# Antibody variants against monooxygenase YcnE

The target is monooxygenase YcnE from Bacillales: MEITITAILKAHPGKEEALQQALDAVIPPSRQEEGCLTYVLHESIDEPGTFVFYEKYRDEAALDAHINSDHYQAYRKQAETLLAVRDVYRLREI

The starting antibody Fv, numbered sequentially along each chain, is: VH: QVQLVQSGAEVKKPGASVKVSCKASGYSFTSYYMHWVRQAPGQGLEWIGYIKPRNGNTYYNQKFKNRVTMTRDTSTSTAYMELSRLRSEDTAVYYCAREDNWYPLVREGFDIWGQGTTLTVSS VL: DIQMTQSPSSLSASVGDRVTITCKASQSLTYSILSELNWYQQKPGKAPKLLIYAASRLQSGVPSRFSGSGSGTDFTLTISPVQAEDFATYYCQQSLNDSTTFGAGTKLELK

All structures, and all verdicts on whether a change helps, harms or preserves binding, are computed rather than measured.

## Heavy P104W

Q: What happens when tryptophan replaces heavy Pro104 in CDR-H3?

A: The predicted effect is negative. Neither version can be placed reliably on the target, so contacts cannot explain the difference. The starting design remains the parent sequence.

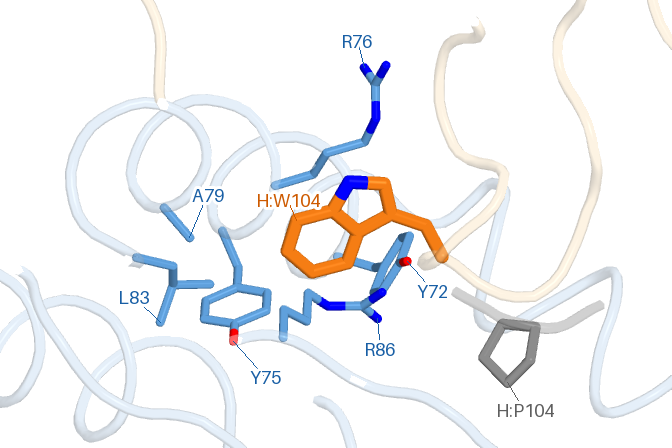
Heavy P104W near target Tyr72, Arg76 and Arg86, with the old binder overlaid on the new pose, the old side chain gray, the new one orange and target residues blue. Each close-up shows one of several predicted models, with close polar atoms joined by dashes; the discussion ignores those that don't recur across predictions.

## Light L34F

Q: How does phenylalanine compare with light Leu34 in CDR-L1?

A: It is computed to be favorable. A defined pose emerges, with light Phe34 against target Asp64, perhaps because the ring offers a broader packing surface. The replacement joins the parent sequence.

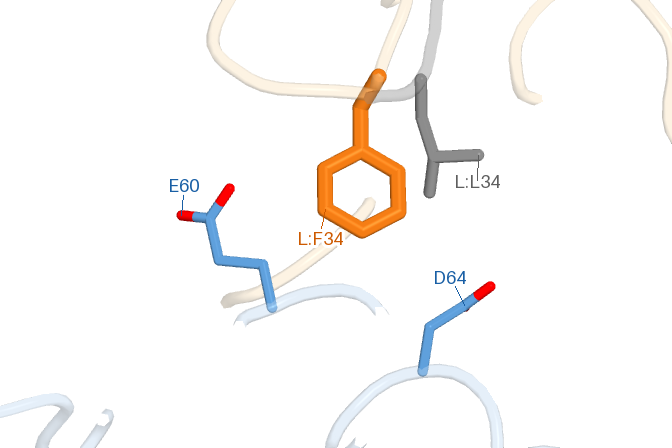
Light L34F beside target Glu60 and Asp64.

## Light S32G/I33K/F34Y

Q: What if three neighboring CDR-L1 residues become glycine, lysine and tyrosine?

A: This candidate is far less likely to bind, by the model, and is dropped. In the parent sequence, light Ser32 hydrogen-bonds to target Glu60, light Ile33 rests against target Glu60 and Ala61, and light Phe34 meets target Asp64. Afterward the pose is uncertain, and no single replacement can be blamed.

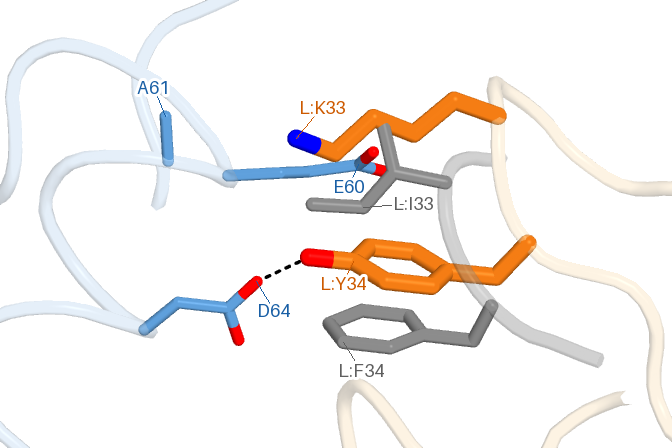
Light F34Y and I33K with target Glu60, Ala61 and Asp64.

## Light S32G

Q: What does light S32G do alone?

A: It is computed to be unfavorable, though less so than the triple replacement. Glycine lacks a hydroxyl to offer target Glu60 and may loosen the loop, which could explain why the pose becomes uncertain in this background. Serine stays.

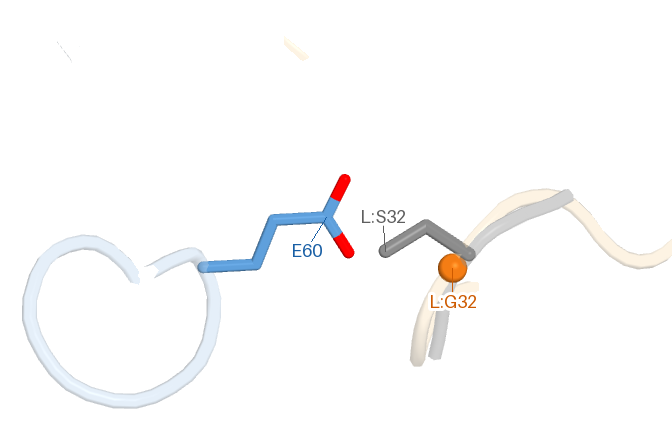
Light S32G next to target Glu60.

## Heavy W102F

Q: How does a smaller aromatic ring fare at heavy Trp102 in CDR-H3?

A: The predicted effect is strongly negative. Tryptophan nestles among target Tyr72, Arg76, Ala79, Glu80, Leu83 and Arg86, hydrogen-bonding to Tyr72 and, through its backbone, to Arg86. Phenylalanine offers less surface and no ring NH, which may be why no reliable pose remains. Tryptophan is retained.

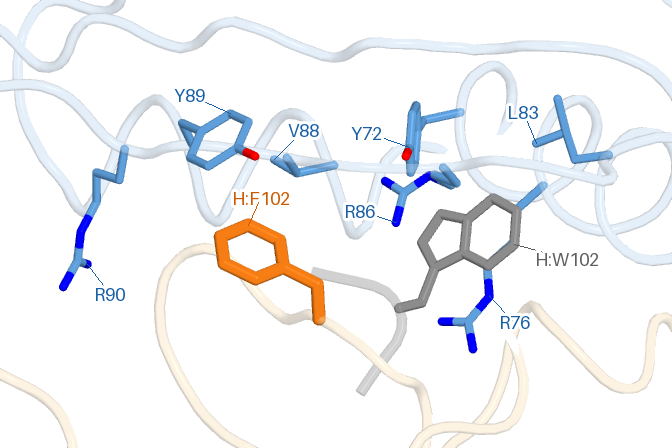
Heavy W102F overlaid on the earlier pose, among target Tyr72, Arg76, Leu83 and Arg86.

## Heavy D100Q

Q: What follows when heavy Asp100 in CDR-H3 becomes neutral glutamine?

A: By the model, binding becomes much less likely. Aspartate forms a salt bridge with target Arg76, whereas the glutamine candidate has no dependable placement. The charge pair probably anchors the loop, and the parent sequence keeps it.

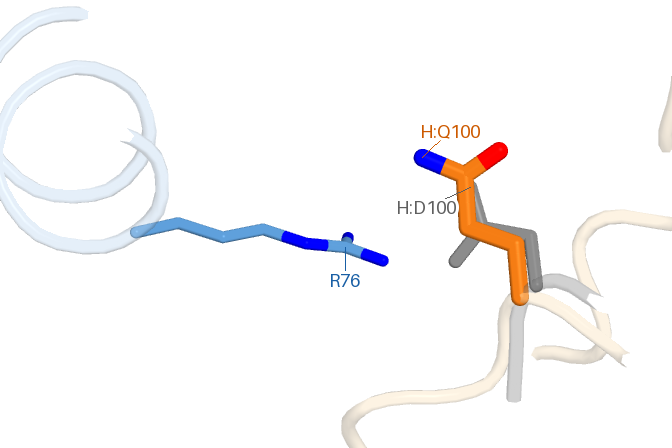
Heavy D100Q beside target Arg76.

## Heavy W102Y

Q: And what about tyrosine in place of heavy Trp102?

A: It is computed to be highly unfavorable and is set aside. The fit between target Tyr72 and Arg86 gives way to an uncertain pose. Since tyrosine can also donate a hydrogen bond, tryptophan's size and geometry seem to matter.

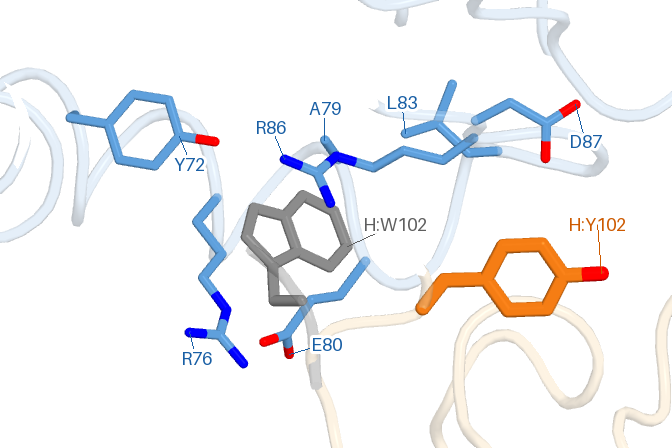
Heavy W102Y overlaid on the earlier pose, with target Tyr72, Arg76, Glu80 and Arg86.

## Heavy S31I

Q: What comes of exchanging heavy Ser31 in CDR-H1 for isoleucine?

A: The candidate is far more likely to bind, by the model, and becomes the parent sequence. Serine only grazes target Leu83, while isoleucine lies against target Glu80, Leu83, Ala84, Val85 and Arg86. Its branched hydrocarbon plausibly covers nonpolar surface that serine leaves exposed.

Nearby, heavy Ser28 gains a hydrogen bond to target His12 and contact with target Thr81, although heavy Arg98 approaches the similarly charged target Arg76.

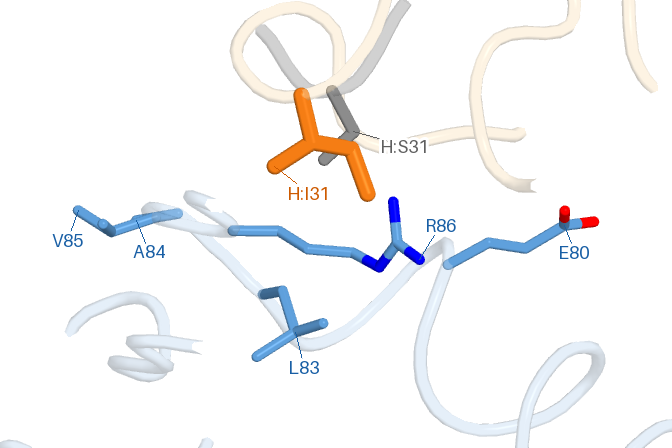
Heavy S31I with target Glu80 and Leu83 through Arg86.

## Heavy P104D

Q: What does aspartate do in place of heavy Pro104?

A: Its predicted effect is negative, so proline stays. Proline sits against target Val88 and makes a backbone hydrogen bond to target Arg90. Aspartate merely brushes that arginine, forming no salt bridge, and heavy Ser28 loses its packing against target Thr81. With tryptophan also disfavored, proline's compact, rigid ring may be what suits this position.

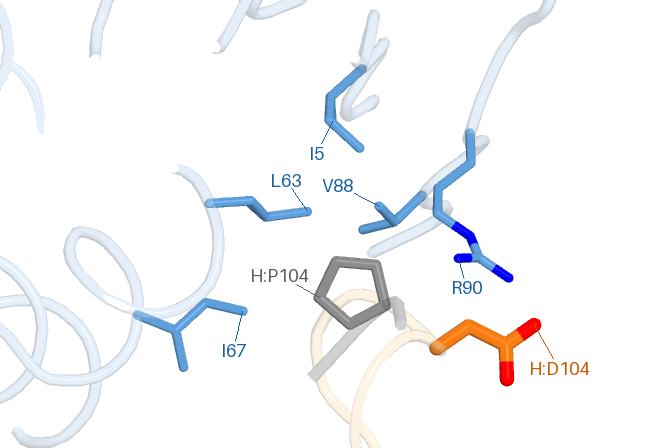
Heavy P104D near target Ile67, Val88 and Arg90.

## Heavy Y32R

Q: How does arginine compare with heavy Tyr32 in CDR-H1?

A: It is computed to be unfavorable. Tyrosine both leans on target Glu80 and hydrogen-bonds to it. Arginine makes a salt bridge there but also lies near positive target Arg76. Repulsion and lost packing may outweigh the bridge, even though heavy Arg98 no longer crowds that target arginine. Tyrosine is kept.

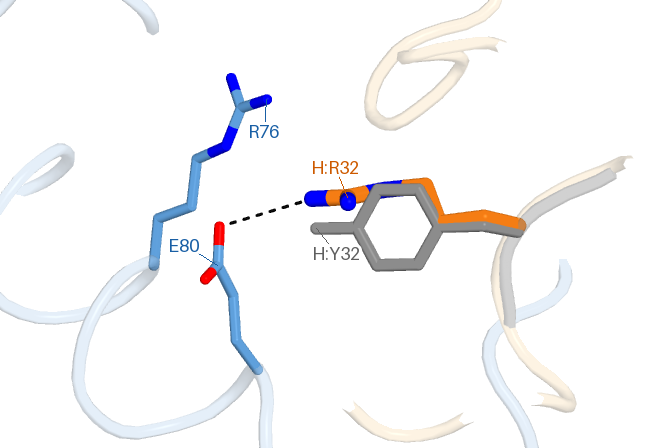
Heavy Y32R with target Arg76 and Glu80.

## Heavy V106F

Q: What if heavy Val106 in CDR-H3 grows into phenylalanine?

A: Predicted binding is essentially unchanged. Valine has no lasting contact with the target, and phenylalanine only skims target Asp64, apparently too lightly to matter. The parent sequence stands.

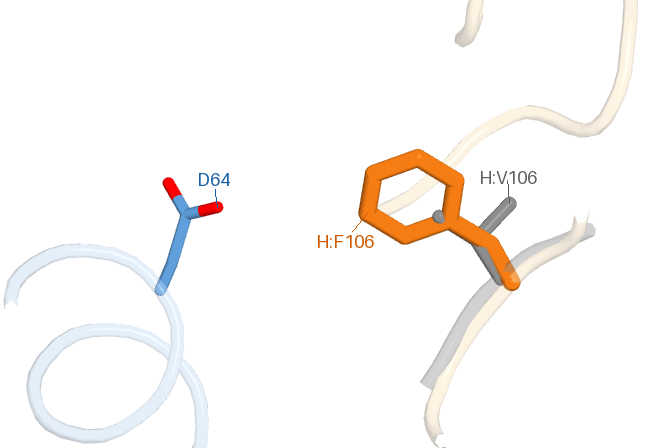
Heavy V106F near target Asp64.

## Heavy R54S/W102F with light I33Y

Q: How do these replacements in CDR-H2, CDR-H3 and CDR-L1 fare together?

A: By the model, the candidate is less likely to bind, and none is kept. Heavy Arg54 contacts target Val85 and forms a salt bridge with target Asp87; serine does neither. Heavy Phe102 retains only a glancing contact with target Arg86, and heavy Tyr103 leaves target Ile67.

Light Tyr33 adds a backbone hydrogen bond to target Glu60 and contact with target Asp64, while heavy Asp100 gains a salt bridge to target Arg86. These gains apparently fall short of the combined losses.

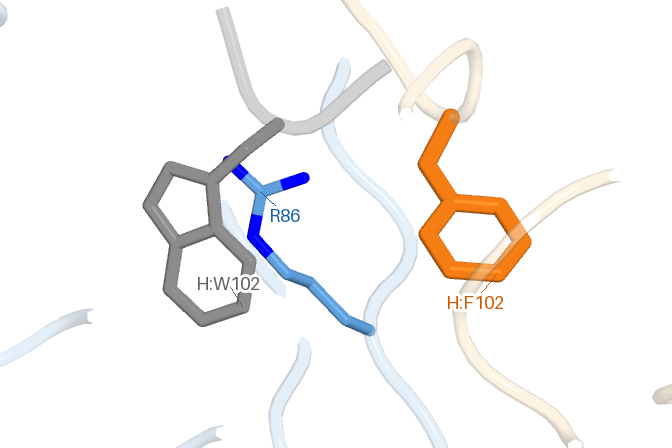
Heavy W102F beside target Arg86, with the old binder overlaid on the new pose.

## Heavy S28G

Q: What happens when heavy Ser28 in CDR-H1 becomes glycine?

A: The computed effect is about neutral, and serine stays. Serine hydrogen-bonds to target His12 and the backbones of target Glu80 and Leu83, and rests against target Thr81. Glycine keeps only faint contacts. Heavy Ile31 and Tyr32 also lose packing against target Val85 and Glu80, respectively.

Meanwhile, heavy Tyr103 reaches target Leu63 and heavy Arg98 separates from target Arg76. These shifts might compensate, but the contacts do not clearly explain the tie.

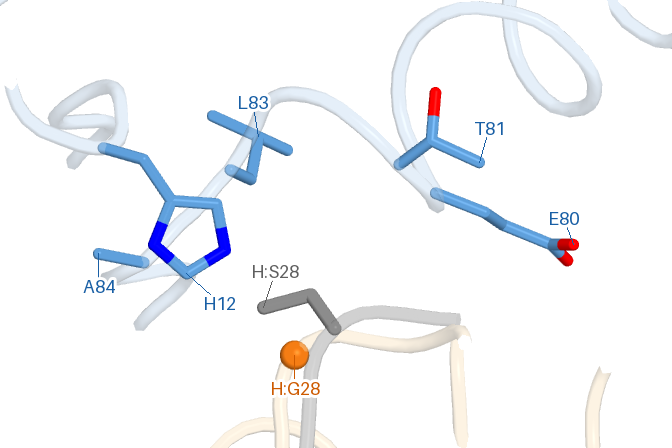
Heavy S28G with target His12, Glu80, Thr81 and Leu83.

## Light I33Y

Q: What does light I33Y do by itself?

A: The candidate is about as likely to bind as the parent sequence, by the model. Isoleucine contacts target Glu60 and Ala61, and tyrosine only Glu60, suggesting that either bulky side chain serves. Isoleucine remains.

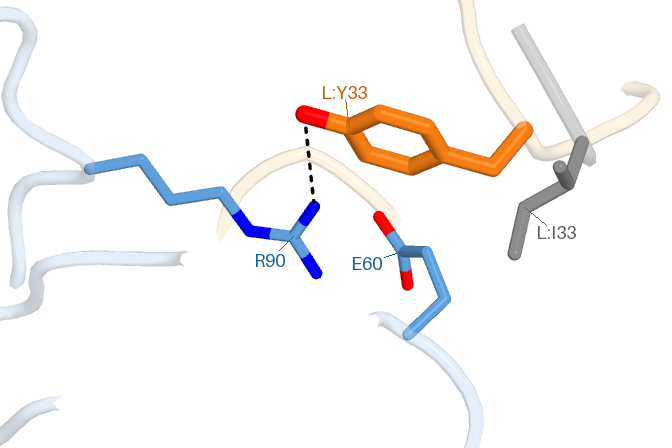
Light I33Y with target Glu60 and Arg90, the old binder overlaid on the new pose.

## Heavy Y27K with light Y31K/S32G

Q: What results from a lysine in each of CDR-H1 and CDR-L1, plus glycine at light position 32?

A: The predicted effect is positive, and all three enter the parent sequence. Heavy Tyr27 only grazes target Glu80 and Thr81, whereas lysine lies along target His12 and Thr81 and bonds to His12 through its backbone. Heavy Ser28 gives up its hydrogen bonds to target His12 and Glu80 and its packing against Thr81.

Light Lys31 brings a like charge near target Arg90, which tyrosine hardly reaches. Light Gly32 loses serine's hydrogen bond to target Glu60, but the backbone of light Ile33 gains one. This may make glycine tolerable here, though no replacement can be credited individually.

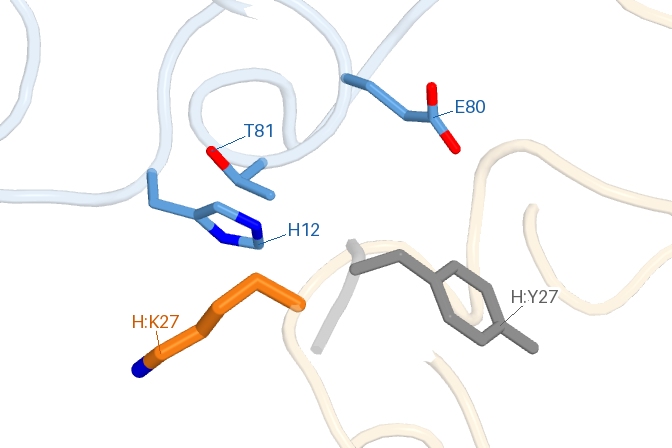
Heavy Y27K with target His12, Glu80 and Thr81.

## Heavy Y103N

Q: How does asparagine compare with heavy Tyr103 in CDR-H3?

A: It is computed to be favorable and is carried forward. Both residues rest against target Ile67, so the contacts leave the gain unexplained.

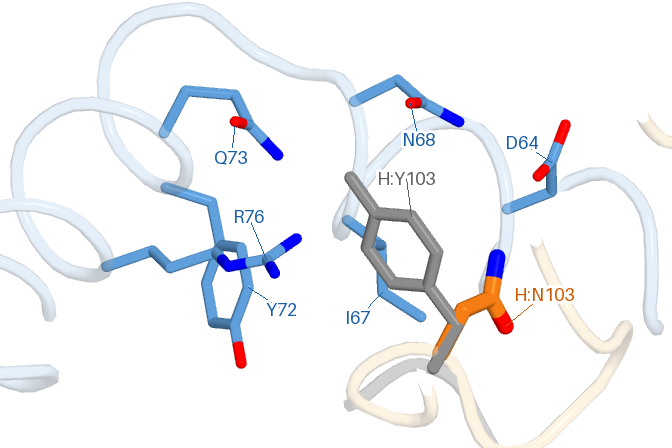
Heavy Y103N near target Asp64, Ile67, Asn68 and Tyr72.

## What this target asks of a binder

The best candidate overall carries heavy Y27K/S31I/Y103N and light Y31K/S32G/L34F. By the model, it is far more likely to bind than the starting design, and its interface is confidently predicted.

Its sequence is: VH: QVQLVQSGAEVKKPGASVKVSCKASGKSFTIYYMHWVRQAPGQGLEWIGYIKPRNGNTYYNQKFKNRVTMTRDTSTSTAYMELSRLRSEDTAVYYCAREDNWNPLVREGFDIWGQGTTLTVSS VL: DIQMTQSPSSLSASVGDRVTITCKASQSLTKGIFSELNWYQQKPGKAPKLLIYAASRLQSGVPSRFSGSGSGTDFTLTISPVQAEDFATYYCQQSLNDSTTFGAGTKLELK

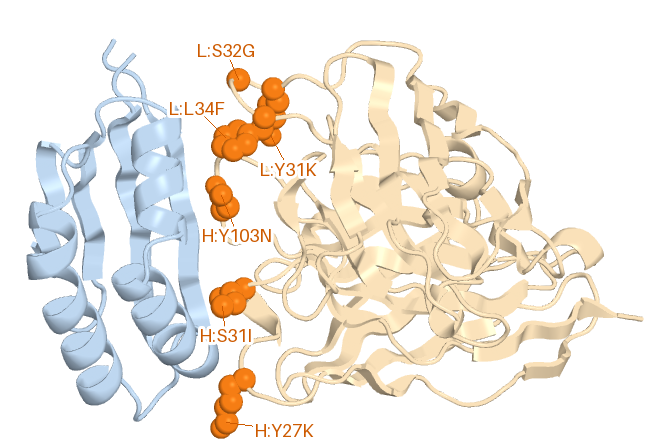
The final complex, with the target pale blue, the binder pale orange and side chains that differ from the start as orange spheres.

The predictions favor an interface centered on CDR-H3. Heavy position 102 calls for tryptophan between target Tyr72 and Arg86, heavy 100 for aspartate opposite target Arg76, and heavy 104 for proline against target Val88. Asparagine is preferred to tyrosine at heavy 103.

Around this center, they favor branched, nonpolar heavy Ile31 on target Leu83, hydrogen-bonding heavy Tyr32 at target Glu80, and aromatic light Phe34 on target Asp64. Heavy Arg54 and light Arg57 pair with target Asp87 and Asp64, respectively, and heavy Leu105 meets target Leu63, though none of these three is tested alone.

Heavy positions 28 and 106 and light position 33 tolerate the single replacements tried. The predictions argue against shrinking heavy Trp102, neutralizing heavy Asp100, putting tryptophan or aspartate at heavy 104, or placing arginine at heavy 32, where reaching target Glu80 also means approaching target Arg76.